Target, ribonuclease P protein component 1 from Ferroplasma: MNANEVYLMEFIGKNITVKNSHNIKNVGIKGKLIDETKNMMYIWNGSKICSIQKSGTIFGIEFNEGAHYDINGDAILIKPEDRTKEKRKIYKKLRGYESR

Starting nanobody, numbered sequentially along the chain: EVKLVESGGGLVQPGGSLRLSCAASGFTFSTAVVAWYRQTPGKQRDLVADIFRNGRTDYGDSVKGRFTISRDNTKNTVYLQMNSLKPEDTAVYYCTAILPSSATTLLASRSWGQGTQVTVSS

A model of the two together, with the target as the first chain:
Amino acid sequence: MNANEVYLMEFIGKNITVKNSHNIKNVGIKGKLIDETKNMMYIWNGSKICSIQKSGTIFGIEFNEGAHYDINGDAILIKPEDRTKEKRKIYKKLRGYESR
Amino acid sequence: EVKLVESGGGLVQPGGSLRLSCAASGFTFSTAVVAWYRQTPGKQRDLVADIFRNGRTDYGDSVKGRFTISRDNTKNTVYLQMNSLKPEDTAVYYCTAILPSSATTLLASRSWGQGTQVTVSS
Repeated sequence: MNANEVYLMEFIGKNITVKNSHNIKNVGIKGKLIDETKNMMYIWNGSKICSIQKSGTIFGIEFNEGAHYDINGDAILIKPEDRTKEKRKIYKKLRGYESR
Repeated sequence: EVKLVESGGGLVQPGGSLRLSCAASGFTFSTAVVAWYRQTPGKQRDLVADIFRNGRTDYGDSVKGRFTISRDNTKNTVYLQMNSLKPEDTAVYYCTAILPSSATTLLASRSWGQGTQVTVSS
């Protein structure tokens, strides 16, 4: 799976870390993604639900087999249920990242 | 230009120690999350350790308690102290950095160094 294709995946249930953020208090928050909206990620850190804006945030997401991907939250300001059908909008934001 | 230069790798016996260094330039170091990853031939790069801009750290399960990541923002340098080295620690070790997100460039969020070889063998 190439790095651009991961942007179309389902993130619910994956291990997720806030790798960097314009909001320094969010940096390093880690847990399971339990919900996602157009603008927000909700991470269960083992004790509370952390509400994290996608905008200005780089997420590290772990998939099966231990594969880690960096996700720029600014590229996914889209409802999760709409991501696949809005594939071209996502790839356009990633600047020429479509295959070819 | 973002530049990350690793040093300190080498050949060491099991149970030994090494200290890796990574000199950074071309970006505001204090705003970056810096990490060490490692890769063995035929495998994906694995997270070894993160040090976040707020000082928090995270470690891969296989190195926790043996490796320590630290940073010196005045020297633009990140370190990895590796103790109690094992043959399975043999890998190329990469320094990486993640800058805060930028609205003008979404692609270049993580930068990588060239790597330094660590070999643990009797």

Every structure and binding outcome described here is computed rather than measured.

## Step 1

What does Leu106Asn/Leu107Phe in the nanobody's CDR3 loop do?

Result: Predicted binding is weaker than for the starting design, which remains the parent. Leu106 rests against target Lys93 and hydrogen-bonds through its backbone to target Asn72, whereas Asn106 only grazes the surface. Phe107 meets target Ala3, but the nanobody shifts and loses contacts elsewhere.

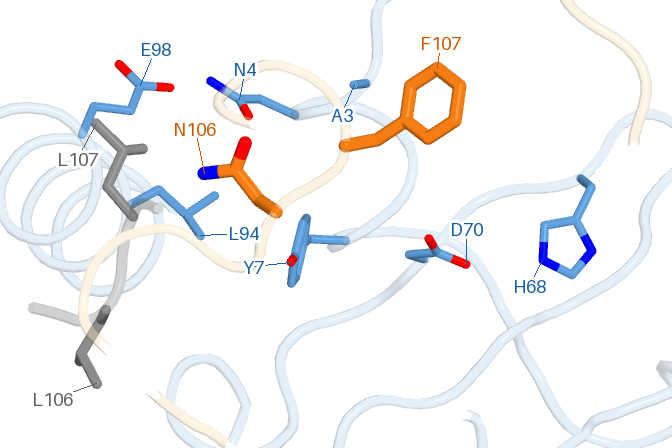
Leu106Asn/Leu107Phe near target Ala3, Asn4 and Leu94, overlaid on the new pose, with old side chains gray, new ones orange and target residues blue. In every panel, a dashed line is a polar contact in that particular model; only those that persist from model to model count as bonds in the text.

## Step 2

How does Thr31Val/Leu106Gln, spanning CDR1 and CDR3, fare?

Result: It underperforms the parent in silico. Val31 preserves the backbone hydrogen bond to target Asn20, but Gln106 gives up target Asn72 and Lys93. A polar side chain may be a poor substitute for leucine against lysine's hydrocarbon stem.

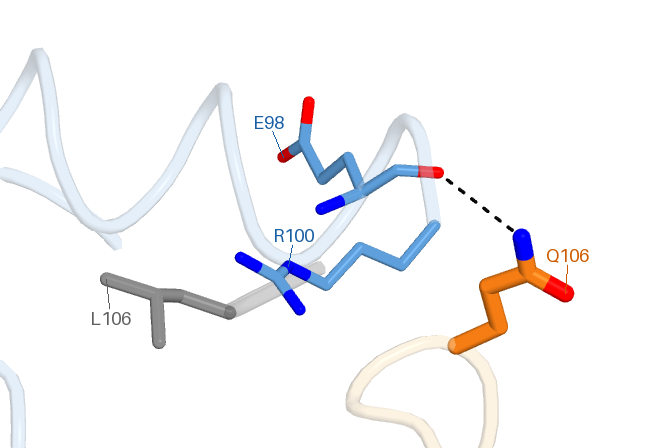
Leu106Gln, overlaid on the new pose, near target Glu98 and Arg100.

## Step 3

What follows from Ile98Leu/Thr105Ser in CDR3?

Result: Predicted affinity rises, and this design becomes the parent. Leu98 keeps the packing against target Lys19 and Ile58 and adds Asp70, though its backbone bond to Asn20 goes. Ser105 hydrogen-bonds to the backbone of target Leu94, where threonine had no stable partner. These gains seem to outweigh contacts lost by nanobody Ser101, but neither swap can be credited alone.

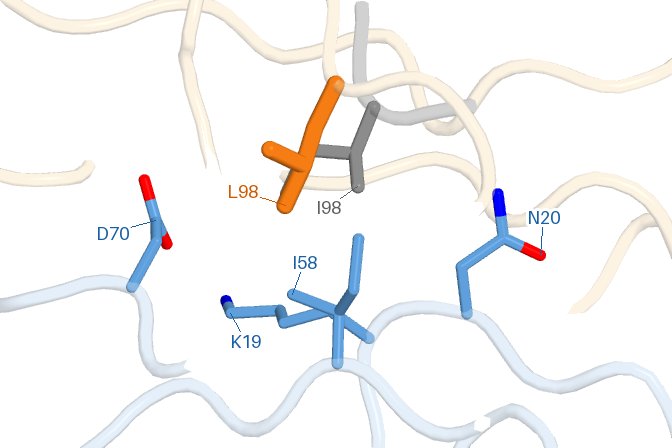
Ile98Leu among target Lys19, Asn20, Ile58 and Asp70.

## Step 4

How does Arg53Asn/Ser101His, in CDR2 and CDR3, compare with the parent?

Result: The pair is predicted to be harmful. Asn53 still reaches target Asn20 and Ile24 but lacks arginine's bond to the Ser21 backbone. His101 trades a hydrogen bond with target Asn72 for contact with Gly56, and the contacts just gained by nanobody Leu98 and Ser105 disappear.

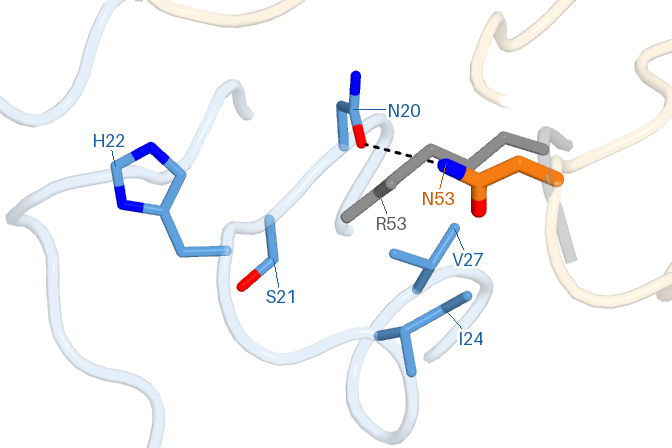
Arg53Asn beside target Asn20, Ser21 and Ile24.

## Step 5

What is the effect of Asp58Arg/Leu98Met in CDR2 and CDR3?

Result: Predicted binding is far weaker, and the nanobody cannot be placed reliably. In the parent, Asp58 forms a salt bridge with target Lys30, so arginine plausibly turns attraction into repulsion. Methionine may also disturb the packing against target Lys19, Ile58 and Asp70.

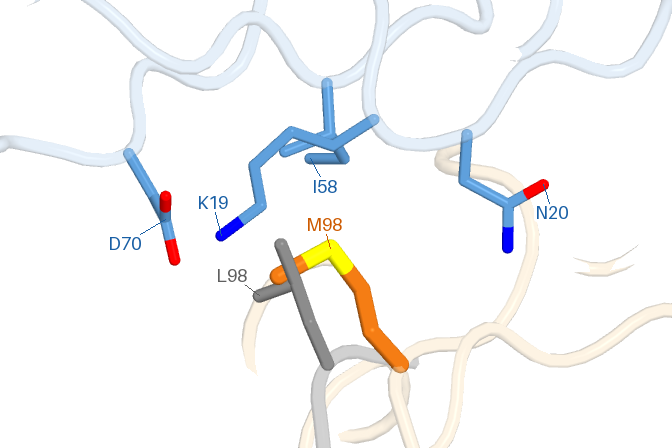
Leu98Met with target Lys19, Ile58 and Asp70.

## Step 6

What happens with Arg53His/Leu98Phe in the same two loops?

Result: Predicted affinity falls sharply. His53 touches target Val27 but loses arginine's hydrogen bonds to Asn20 and Ser21. Phe98 retains leucine's partners, yet the nanobody moves and its Asn54 lets go of target Ile24. One or both rings may fit the original arrangement poorly.

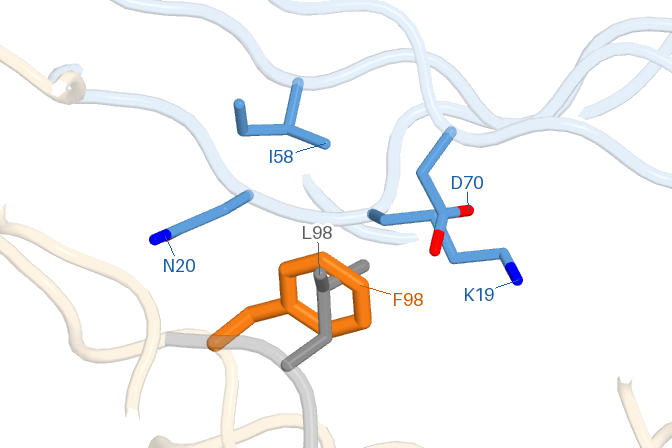
Leu98Phe among target Lys19, Asn20, Ile58 and Asp70.

## Step 7

How does the CDR3 pair Ser101Asn/Leu107Arg perform?

Result: It is predicted to be tolerated, with no clear gain, so the parent stays. Asn101 keeps the bond to target Asn72 and adds contacts with Asp74 and Ile58. Arg107 forms a salt bridge with target Glu98 and bonds to the Leu94 backbone, which nanobody Ser105 releases. The added contacts do not explain the flat outcome.

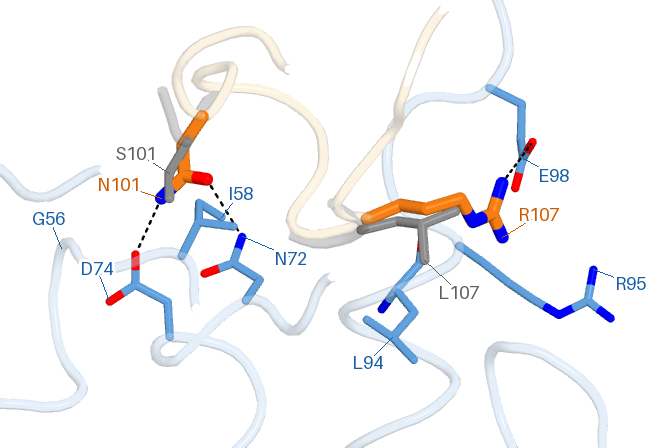
Ser101Asn/Leu107Arg with target Ile58, Asn72, Asp74, Leu94 and Glu98.

## Step 8

What does Asn54Arg/Arg110Glu do in CDR2 and CDR3?

Result: It is predicted to be severely damaging, leaving no dependable model of the complex. The parent's Asn54 bonds to the backbone of target Ile24 and Val27, where arginine may be too long. Glu110 would replace a salt bridge to target Asp70 with like charges. Either swap could be responsible.

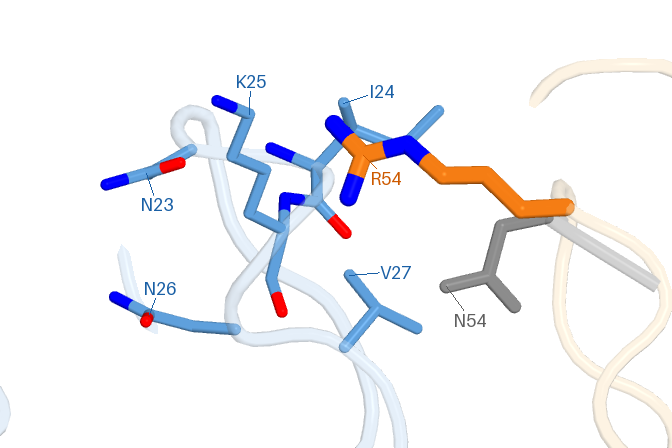
Asn54Arg, laid onto the parent's pose, near target Ile24, Lys25 and Val27.

## Step 9

How does Ala32Leu/Phe52Ile, in CDR1 and CDR2, fare?

Result: The variant underperforms badly in silico, and its position on the target is uncertain. Phe52 covers target Thr17, Lys19, Val27 and Gly28, a patch that isoleucine probably cannot span. Ala32 makes no lasting target contact, though a larger residue could distort its loop.

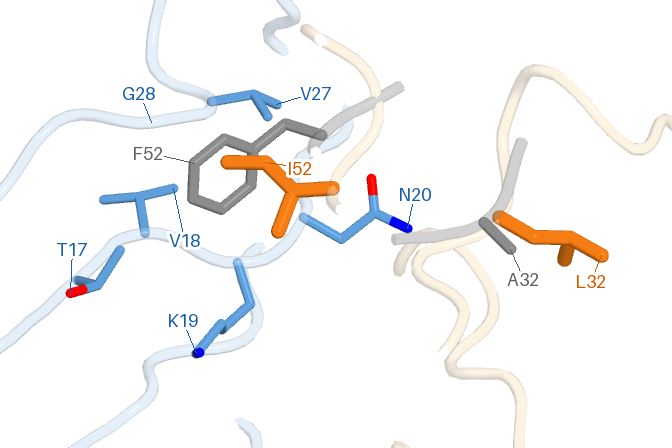
Ala32Leu/Phe52Ile near target Thr17, Lys19, Val27 and Gly28.

## Step 10

What comes of Thr31Leu/Arg53Phe, also in CDR1 and CDR2?

Result: Predicted binding is much weaker. Leu31 loses the backbone bond to target Asn20. Phe53 lies against target Ile24 and Val27 but cannot supply arginine's hydrogen bonds. The nanobody shifts, its Phe52 leaving target Thr17 and its Asn54 leaving target Ile24, which suggests that the new shapes unsettle CDR2.

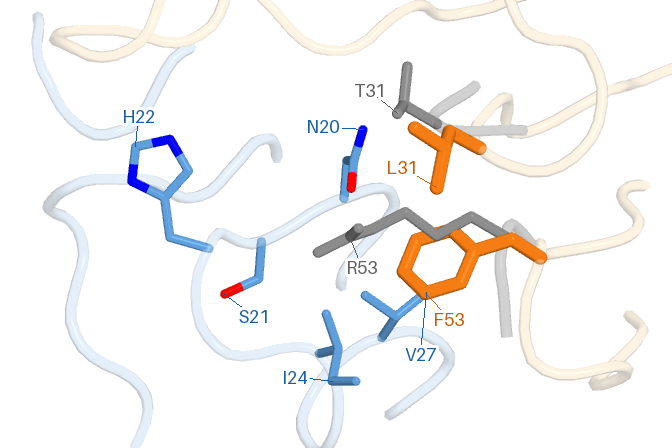
Thr31Leu/Arg53Phe beside target Asn20, Ile24 and Val27.

## Step 11

What is the effect of Val33Thr in CDR1?

Result: The swap is predicted to be advantageous and is carried forward. Valine sits against target Lys19 and Asn20, while threonine, similar in size but bearing a hydroxyl, hydrogen-bonds to the Lys19 backbone. That bond probably contributes, although neighbors also adjust: nanobody Leu98 and Pro100 engage target Asn20 as nanobody Arg53 releases it.

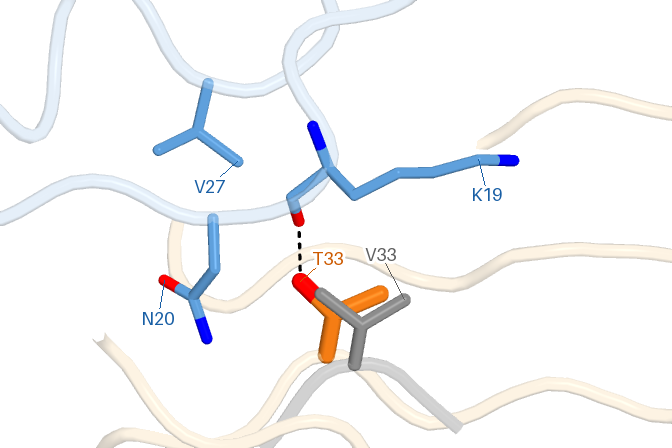
Val33Thr with target Lys19, Asn20 and Val27.

## Step 12

How does Leu107Tyr in CDR3 compare with the parent?

Result: Predicted affinity is about unchanged, and the parent is kept. Leucine touches target Leu94, whereas tyrosine finds no steady partner, so this contact appears dispensable.

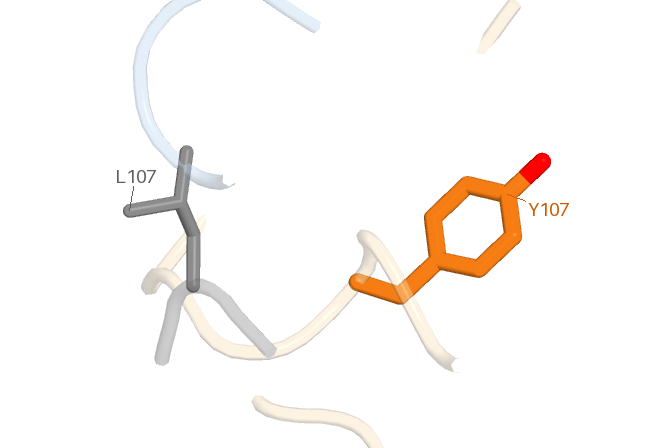
Leu107Tyr, overlaid on the new pose, with no target residue near enough to draw.

## Step 13

What happens with Leu99Tyr/Ser101Gly in CDR3?

Result: Predicted affinity falls. In this parent, Ser101 contacts target His22, Ile58 and Asp74, while Leu99 only brushes the target. Neither replacement holds a contact, and the pose changes. Glycine removes a side chain and may also leave the loop too flexible.

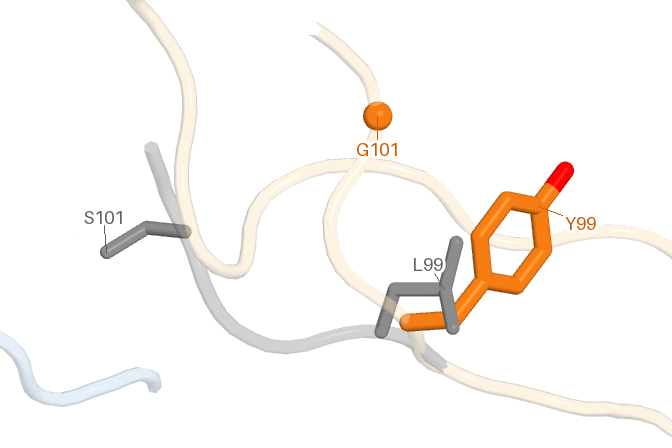
Leu99Tyr/Ser101Gly, overlaid on the new pose, with no target residue in drawing range.

## Step 14

How does Arg53Ile/Ser101Pro, in CDR2 and CDR3, perform?

Result: It outperforms the parent in silico and replaces it. Ile53 keeps the contact with target Ile24, and Pro101 the one with target Ile58, though both positions lose their hydrogen bonds. Nanobody framework residue Gln44 gains a bond to the backbone of target Ala67. Compact nonpolar side chains may suit these isoleucines, and proline may steady the loop, but the effects cannot be separated.

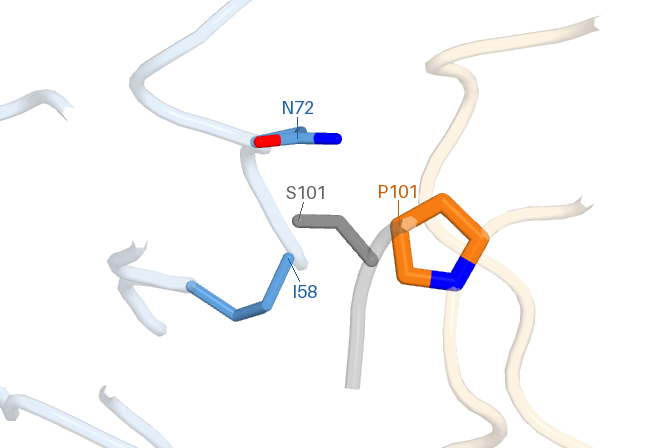
Ser101Pro, overlaid on the new pose, beside target Ile58 and Asn72.

## Step 15

What does Thr33Val/Phe52Lys do in CDR1 and CDR2?

Result: Predicted binding is far weaker. Val33 forfeits the bond to the backbone of target Lys19, undoing an earlier gain. Lys52 still reaches target Val27 and Gly28 but no longer Thr17 or Lys19, and its positive charge may be unwelcome near that lysine.

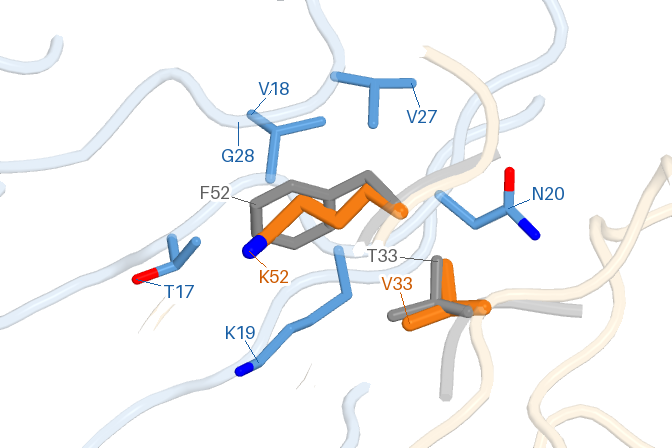
Thr33Val/Phe52Lys near target Thr17, Lys19, Asn20 and Val27.

## Step 16

What follows from Phe52Tyr/Arg110Gln in CDR2 and CDR3?

Result: The pair is predicted to be very harmful. Tyr52 covers the same patch as phenylalanine, Gln110 reduces the salt bridge with target Asp70 to a hydrogen bond, and nanobody Gln44 leaves target Ala67. The lost charge or added hydroxyl may matter, but the contacts hardly explain so large a drop.

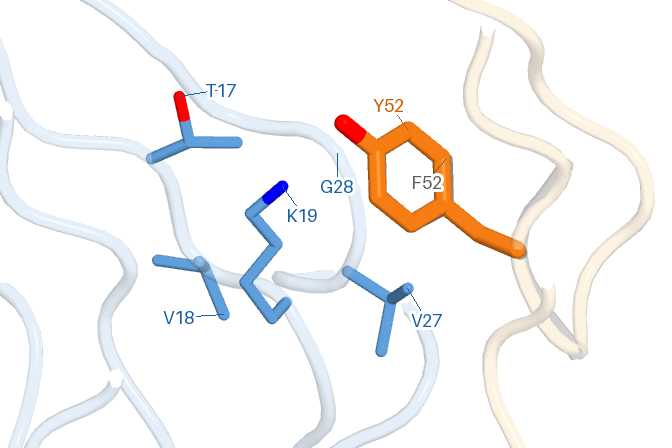
Phe52Tyr against target Thr17, Lys19, Val27 and Gly28.

## Step 17

How does Asp58Tyr/Leu106Ala, in CDR2 and CDR3, fare?

Result: It underperforms in silico, so the parent stays. Tyr58 touches target Lys30 without the salt bridge. Ala106 meets target Tyr97 but loses leucine's contacts with Asn72, Asp74, Ala75 and Lys93, probably because it is too small to fill that site.

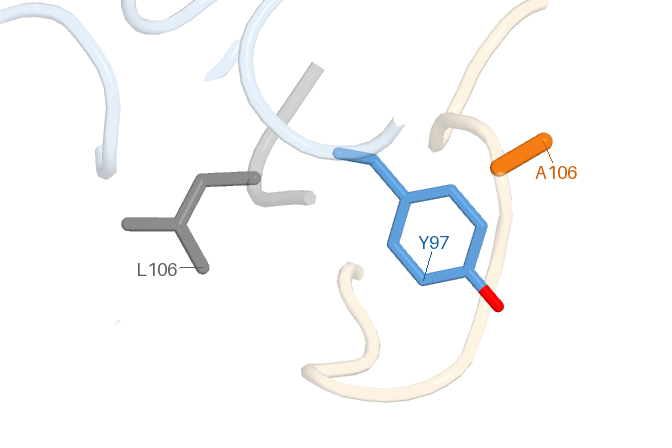
Leu106Ala, overlaid on the new pose, near target Tyr97.

## What the predictions favor

The best design carries Val33Thr/Arg53Ile/Ile98Leu/Ser101Pro/Thr105Ser, from steps 3, 11 and 14, and its predicted binding is far stronger than at the start.

Final sequence: EVKLVESGGGLVQPGGSLRLSCAASGFTFSTATVAWYRQTPGKQRDLVADIFINGRTDYGDSVKGRFTISRDNTKNTVYLQMNSLKPEDTAVYYCTALLPPSATSLLASRSWGQGTQVTVSS

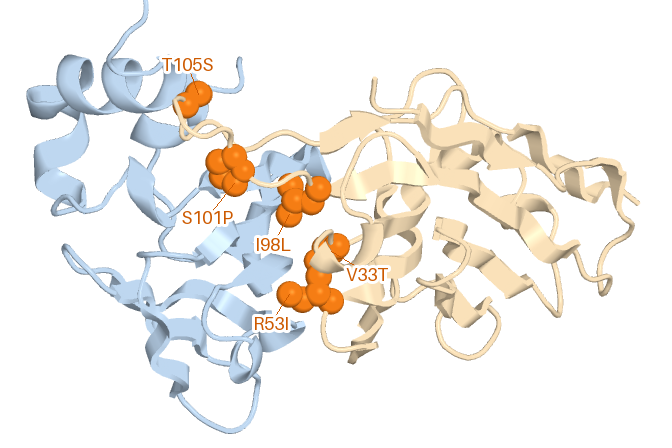
The final complex, with the target pale blue, the nanobody pale orange and the changed side chains as orange spheres.

The confidently modelled interface draws on all three CDRs. In CDR1 and CDR2, the predictions favor Phe52 across target Thr17, Lys19, Val27 and Gly28, with small polar side chains, Thr33 and Asn54, bonding to the target's backbone. They also favor keeping complementary charges: nanobody Asp58 with target Lys30, and nanobody Arg110 with target Asp70. Nanobody Asp50 pairs with target Lys19 but is untested.

Nonpolar packing comes from Ile53 against target Ile24, Leu98 and Pro101 against target Ile58, and Leu106 against target Ala75 and Lys93. Ser105 adds a bond to the target's backbone, while position 107 accepts arginine or tyrosine.

The predictions disfavor designs that break the salt bridges, replace Phe52, put aromatic rings at 53 or 98, or make 106 polar or small. These warnings all come from paired swaps, so individual blame is inferred, and Val33Thr is the only gain isolated to one swap.